Q: How does a small protein grip a site made of β-strands and a short loop, where exposed backbone lies among mostly small, polar or charged side chains? The target is the bleomycin resistance protein from Spongiactinospora, possibly one domain of it, and the binder is a 94-residue minibinder.

Target sequence: MRTIYALARSEDPEATVDWLVNVIGFSAHSVAKGEDGRVSHAELVLGDEMIMIGQGRPGGPGIYIAIDDPDAHHDRVAAAGTKITQKPADQPYGSREYACKDPGGNDWYFGTYRP

Starting binder: NKKLSEKELKKRLEKIEKRTKEITKKFLKQEGLGELEVEVEFKDDNTLTVKIFSENGKQLASLEKKVDPYEDVEQFLEPYLSILKYAVEEAKKN

Predicted starting complex, target first:
């Protein structure tokens, strides 16, 4: 049973959802659309975790996702045209990590550290 | 857990569609949004589609949701009724 859900606001929720599903590998749990077919709310699953996507100005907390191989992950994500904001590097807190932006302006971090 | 036959599952999906339609129409009316037409259909055994139309036939909103068809409809629908309400309200502003 989940208790905490990240909510990321996007200036282009359709593009953010498409990127999370088709580039990162999330699965759509629910997608609600308004009159013009624009996404108003989405819930996306990765493993046992769920995040929510809504319309609005980005700028909330960055979202960190623990993965096993950030270099390979980065190469695939960059090859899809994603804007990389930090190349894979070792961080002082013991994570190999890279960062990028989704099409809607949110910051995403992928690294090996698992708390 | 005992899986339903293909025929029994089809009947269960149809019951969920009918119940979802009833719940959604009642909720939207209670929230002051009028007598809206609601279409409910399973896209596949685990994907429910709900579409909301204005009284003159304009599509106002839709929801596509992964569901467990062996759960009660109230358990998977009721959390999303507010999402549907919000989408309908936003559509009416335009």
């Amino acid at each position: 049973m989940r208790t905490i859900y990240a909510l990321a606001r996007s200036e282009d929720p359709e593009a953010t959802v498409d990127w999370l599903v088709n580039v990162i590998g999330f699965s759509a749990h629910s997608v609600a659309k308004g009159e013009d077919g624009r996404v108003s709310h989405a819930e996306l699953v990765l493993g046992d975790e769920m995040i929510m996507i809504g319309q609005g100005r980005p700028g909330g907390p960055g979202i960190y996702i623990a993965i096993d191989d950030p270099d390979a992950h980065h190469d695939r994500v960059a090859a899809a045209g994603t804007k990389i904001t930090q190349k894979p590097a070792d961080q002082p807190y013991g994570s190999r990590e890279y960062a990028c932006k989704d099409p809607g302006g949110n910051d995403w971090y992928f690294g090996t550290y698992r708390p | 857990n005992k899986k339903l036959s293909e025929k029994e599952l089809k009947k269960r999906l149809e019951k969920i569609e009918k119940r979802t339609k009833e719940i959604t129409k009642k909720f939207l009316k209670q929230e002051g949004l009028g007598e809206l037409e609601v279409e409910v259909e399973f896209k596949d055994d685990n994907t429910l589609t709900v579409k909301i139309f204005s009284e003159n036939g304009k599509q106002l909103a839709s929801l596509e949701k992964k569901v467990d068809p062996y759960e009660d409809v109230e358990q998977f629908l009721e959390p999303y009724l507010s999402i549907l309400k919000y989408a309908v309200e936003e559509a009416k502003k335009n």

A: The starting design pairs its third strand with the target. Binder residues L60, S62, E64 and K66 make backbone hydrogen bonds to target E35, K33, V31 and H29, respectively. The binder's second helix adds side-chain contacts, and its K58 forms a salt bridge with target E35. All structures and outcomes here are computed predictions rather than measurements, and real binding may differ.

Q: What does E64W/K66L do to the starting binder?

A: It ranks far lower. Both original residues pair with the target backbone, and K66 also rests against target H29. With two hydrophobic replacements, the binder has no reliable placement, so neither substitution can be singled out.

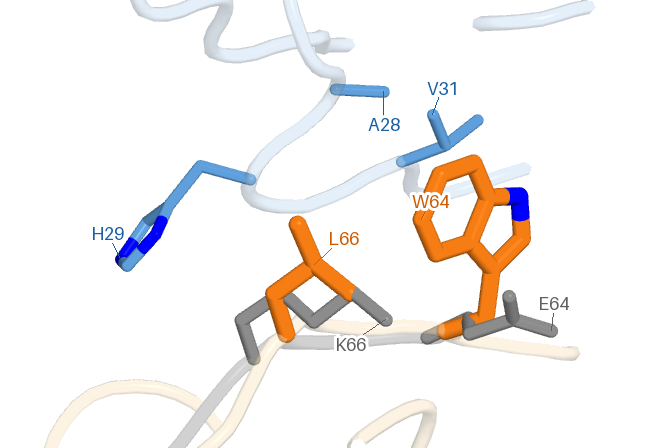
E64W/K66L is shown near target A28, H29 and V31, with old side chains gray, new ones orange and target residues blue. Throughout, dashed lines are the polar contacts of just the one model drawn; a bond that most other predictions lack is treated as absent in the text.

Q: And K66R alone?

A: The ranking is essentially unchanged. Arginine, long and positive like lysine, keeps both the backbone hydrogen bond and the packing with target H29. The starting design remains the current lead.

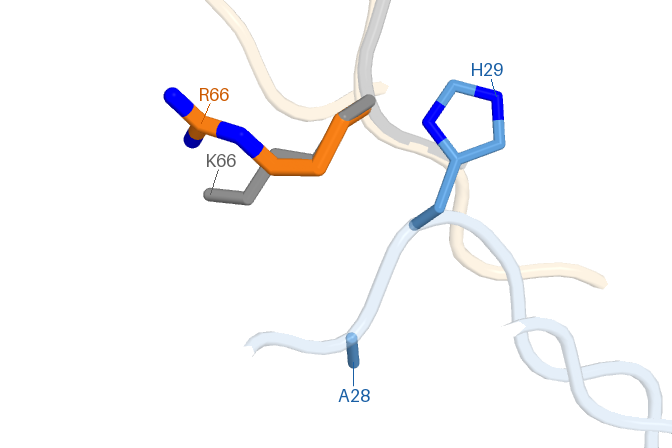
K66R is shown beside target A28 and H29.

Q: What about K15E, in the binder's first helix?

A: It is computed to be about neutral and is not kept. Neither residue makes a lasting contact with the target, which probably explains why reversing the charge matters so little.

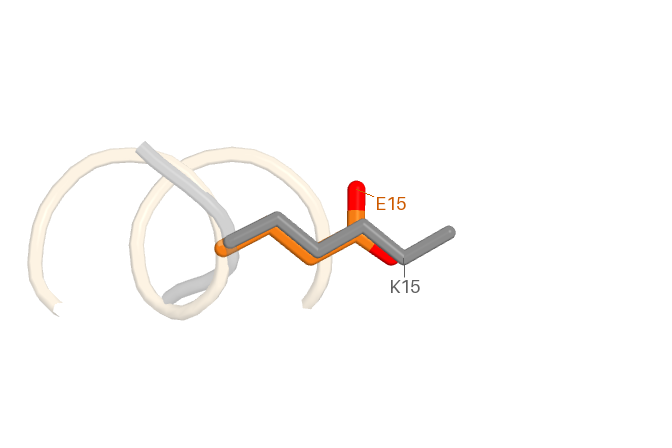
K15E is shown with no target residue near enough to draw.

Q: How does L63R/E64A fare?

A: It is a large predicted loss. Binder L63 lies against target A32, and E64 pairs with V31, but after the change the binding arrangement is uncertain. A charged arginine may suit that small nonpolar contact poorly, though its effect cannot be separated from the alanine's.

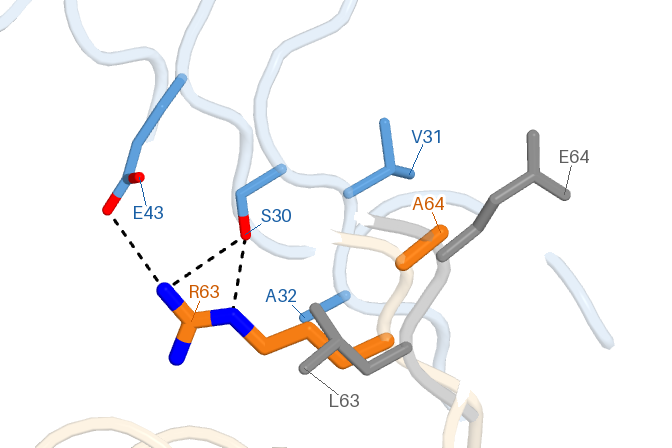
L63R/E64A is shown with target S30, V31, A32 and E43.

Q: What happens with E64D?

A: This design ranks higher and becomes the current lead. Aspartate keeps the negative charge on a side chain one carbon shorter. The backbone hydrogen bond to target V31 is there before and after, so the contacts do not explain the gain.

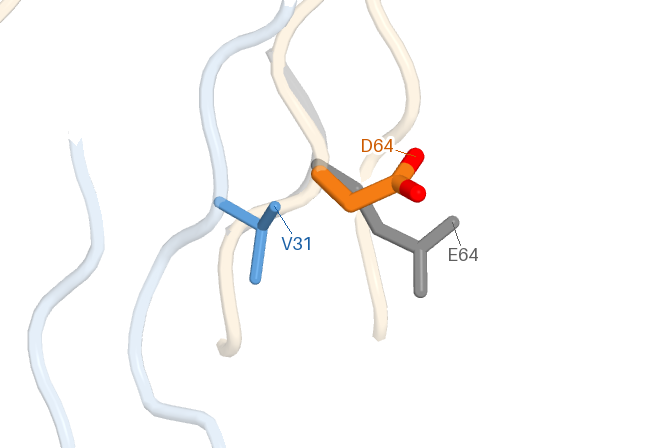
E64D is shown next to target V31.

Q: With D64 in place, what does A87L do?

A: It is predicted to bind more tightly. In the binder's second helix, A87 only grazes target K33, whereas leucine reaches target A32 and packs against it. The larger nonpolar side chain plausibly fills space over that alanine's methyl group. The current lead now carries E64D/A87L.

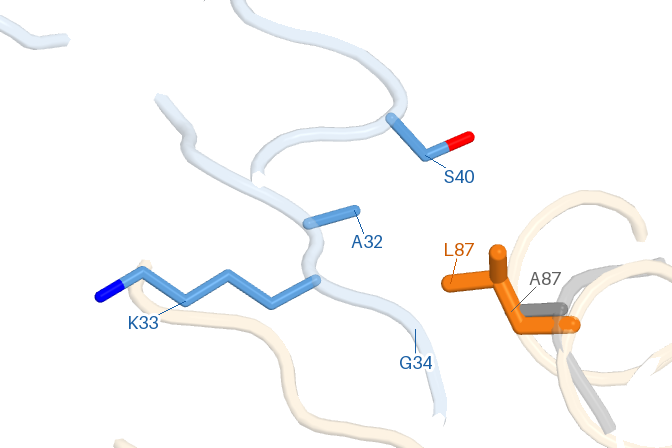
A87L is shown with target A32, K33, G34 and S40.

Q: One turn along that helix, what about A91E?

A: That is computed to be strongly unfavorable. Binder A91 sits against target E35, and glutamate keeps the contact while bringing two negative charges together. Target E35 also loses its salt bridge with binder K58 and its backbone hydrogen bond with L60, suggesting that repulsion unsettles this end of the interface.

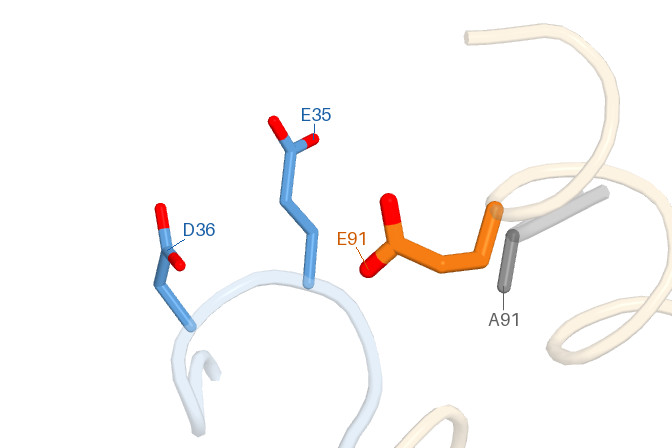
A91E is shown near target E35 and D36.

Q: And A91V at the same position?

A: It ranks lower, by less than the glutamate does. Valine makes no consistent contact with the target. Farther away, binder Y80 loses its packing on target S30 and its hydrogen bond to E43, while binder K65 trades packing on S30 for a hydrogen bond. A β-branched residue may shift how the helix sits. A91 stays.

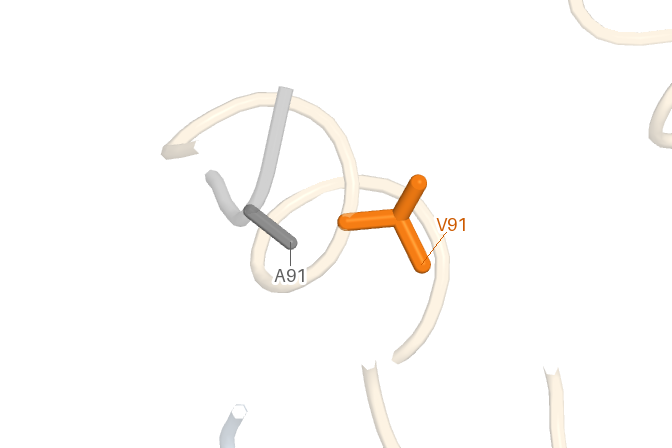
A91V is shown with the old binder laid onto the new pose and no target residue close enough to draw.

Q: What does F53L do in the binder's second strand?

A: It ranks about level with the current lead and is not carried forward. Neither side chain steadily engages the target. Binder K65 stops packing against target S30, at little apparent cost.

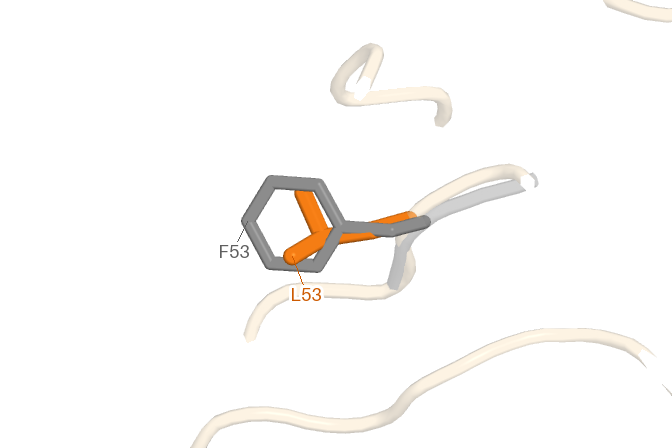
F53L is shown without target residues, none being close enough.

Q: How about A61E/K66Q?

A: This is expected to be a much weaker binder. In the current lead, binder A61 just brushes target K33, and K66 pairs with and leans on target H29. The new design cannot be placed on the target with confidence, so it is unclear whether one substitution or both are responsible.

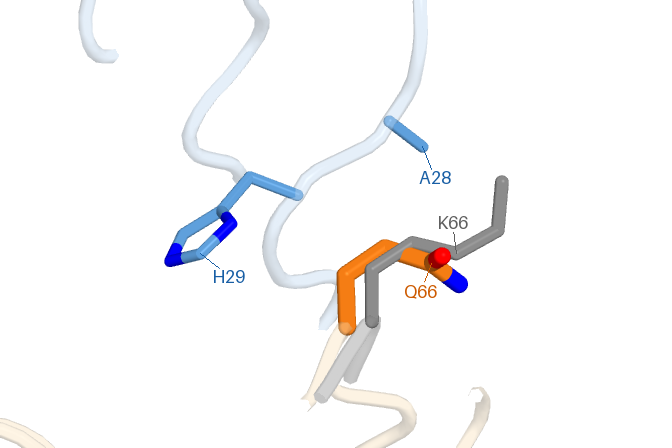
The K66Q substitution is shown beside target A28 and H29.

Q: What follows from K58E/L60E?

A: A large predicted loss. Binder position 58 gives up its packing and salt bridge with target E35, while E60 keeps the backbone hydrogen bond but puts a negative charge beside that same glutamate. Binder Y80 also loses its S30 packing and E43 hydrogen bond. New polar contacts, from binder K65 to target S30 and E43 and from binder Y86 to the backbone of target S40, do not compensate. As with A91E, acid near E35 looks costly, although these two substitutions are not tested apart.

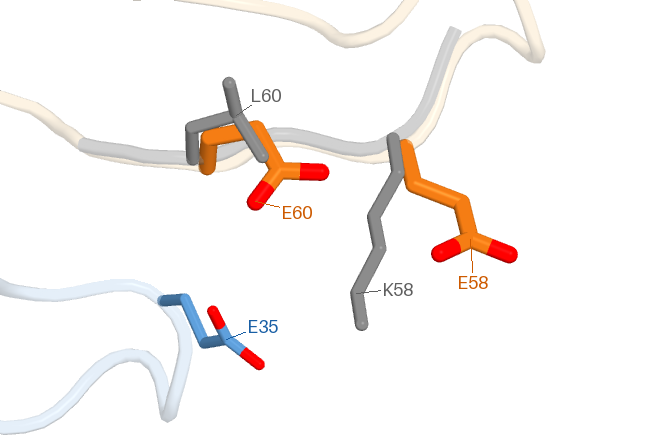
K58E/L60E is shown around target E35.

Q: What does A61P do by itself?

A: It ranks far below the current lead. Proline only skims target K33, G34 and E35, and the neighboring binder L60 loses its backbone hydrogen bond to E35. Proline restricts the backbone and lacks an amide hydrogen, so it probably distorts the pairing strand.

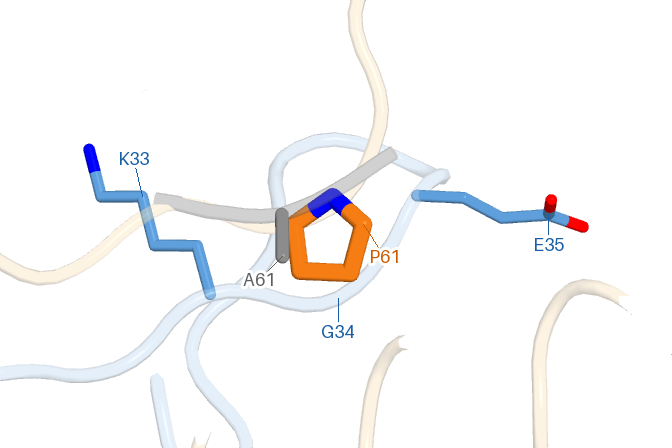
A61P is shown with target K33, G34 and E35.

Q: And A61Y?

A: It is predicted to bind much more weakly. Tyrosine gains packing on target A32, and binder L60 gains some on E35, but binder L87 loses its own contact with A32. Binder Y80 loses its S30 packing and E43 hydrogen bond too. The ring may crowd the helix out of position, so a new contact can cost more than it brings. A61 is retained.

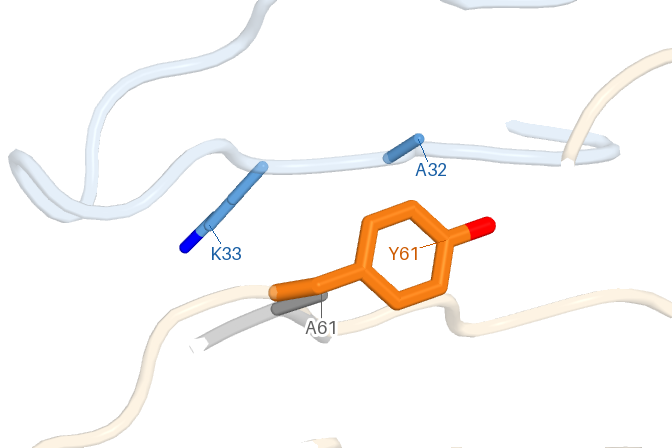
A61Y is shown next to target A32 and K33.

Q: What comes of K65R/K66R?

A: The pair is computed to be favorable, and both join E64D/A87L in the current lead. Binder K65 hydrogen-bonds to target H29 and packs on S30, whereas R65 packs against both, without that hydrogen bond. Its flat guanidinium group may sit well against the histidine ring. R66 keeps the lysine's contacts. Since K66R alone is neutral in the starting design, R65 is the likelier contributor, but it is not tested alone.

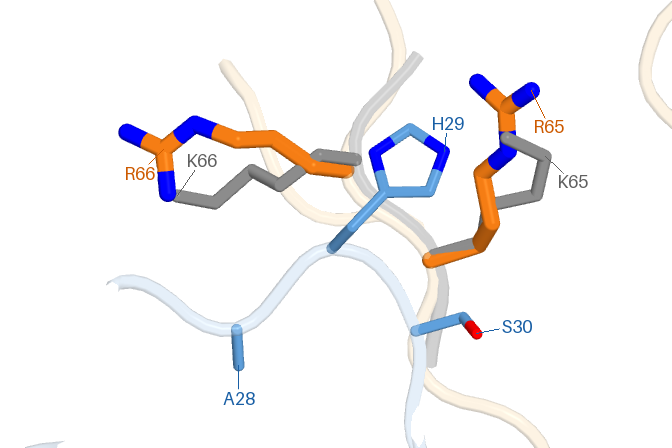
K65R/K66R is shown with target A28, H29 and S30.

Q: What if D64E now restores the original glutamate?

A: The prediction hardly moves, and D64 stays. The backbone hydrogen bond to target V31 persists, though binder R65 no longer lies against H29. Aspartate's earlier advantage may therefore depend on the surrounding sequence.

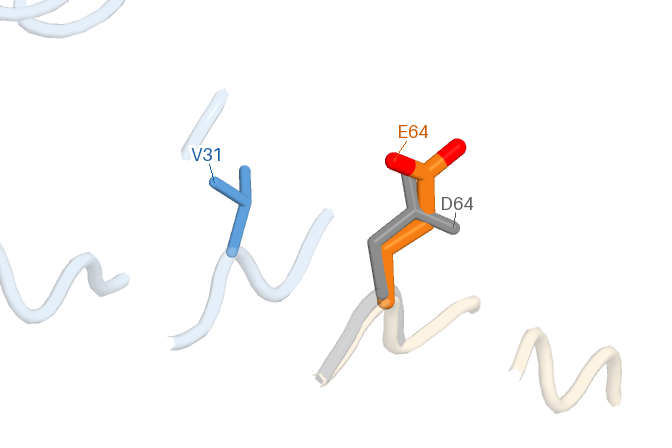
D64E is shown beside target V31.

Q: How does Y80H, in the second helix, compare?

A: It ranks lower and is not kept. Tyrosine packs against target S30 and E43 and hydrogen-bonds to E43. Histidine hydrogen-bonds to both but packs only on S30, and binder R65 loses its packing on target H29 and S30. The larger ring seems to support this cluster better than an extra hydrogen bond does.

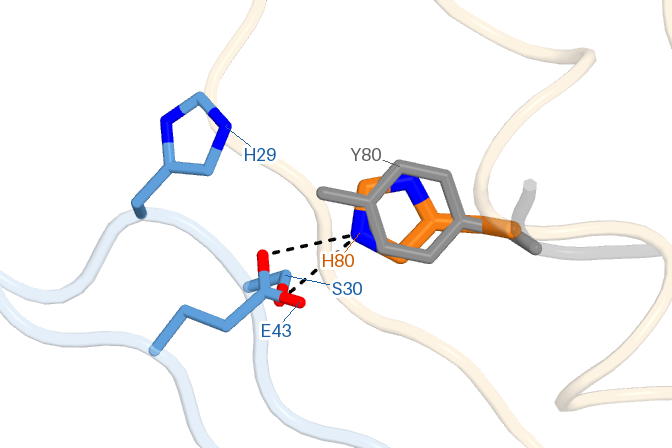
Y80H is shown with target H29, S30 and E43.

Q: Which design ranks highest overall?

A: The one carrying E64D/K65R/K66R/A87L, which ranks far above the start and has a confidently predicted interface. It keeps the original strand pairing, while binder L87 covers target A32 and G34 and binder N94 hydrogen-bonds to target E35.

Final binder: NKKLSEKELKKRLEKIEKRTKEITKKFLKQEGLGELEVEVEFKDDNTLTVKIFSENGKQLASLDRRVDPYEDVEQFLEPYLSILKYLVEEAKKN

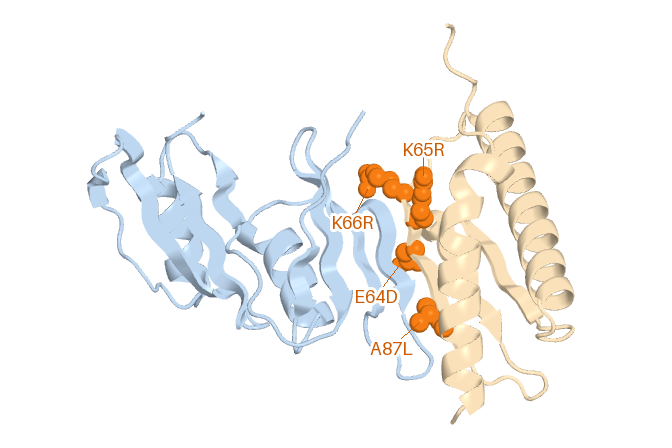
The whole final complex is shown with the target pale blue, the binder pale orange and the side chains of E64D/K65R/K66R/A87L as orange spheres.

Q: So what does this target want from a binder?

A: The predictions favor a regular strand whose backbone at positions 60, 62, 64 and 66 pairs with the target from E35 to H29. Along it, they favor alanine at 61 and arginines together at 65 and 66, and accept either acidic residue at 64. Target A32 is met by nonpolar side chains, binder L63 from the strand and L87 from the helix. That helix does best with tyrosine at 80 against target S30 and E43 and a small alanine at 91, while I83, never varied, rests on target H41. Binder K58 supplies a positive partner for target E35.

The predictions disfavor acidic side chains near target E35, proline or a bulky ring at binder position 61, valine at 91 and histidine at 80. E64W/K66L, L63R/E64A and A61E/K66Q also call for caution with drastic changes along the pairing strand, though that evidence applies to each pair as a whole.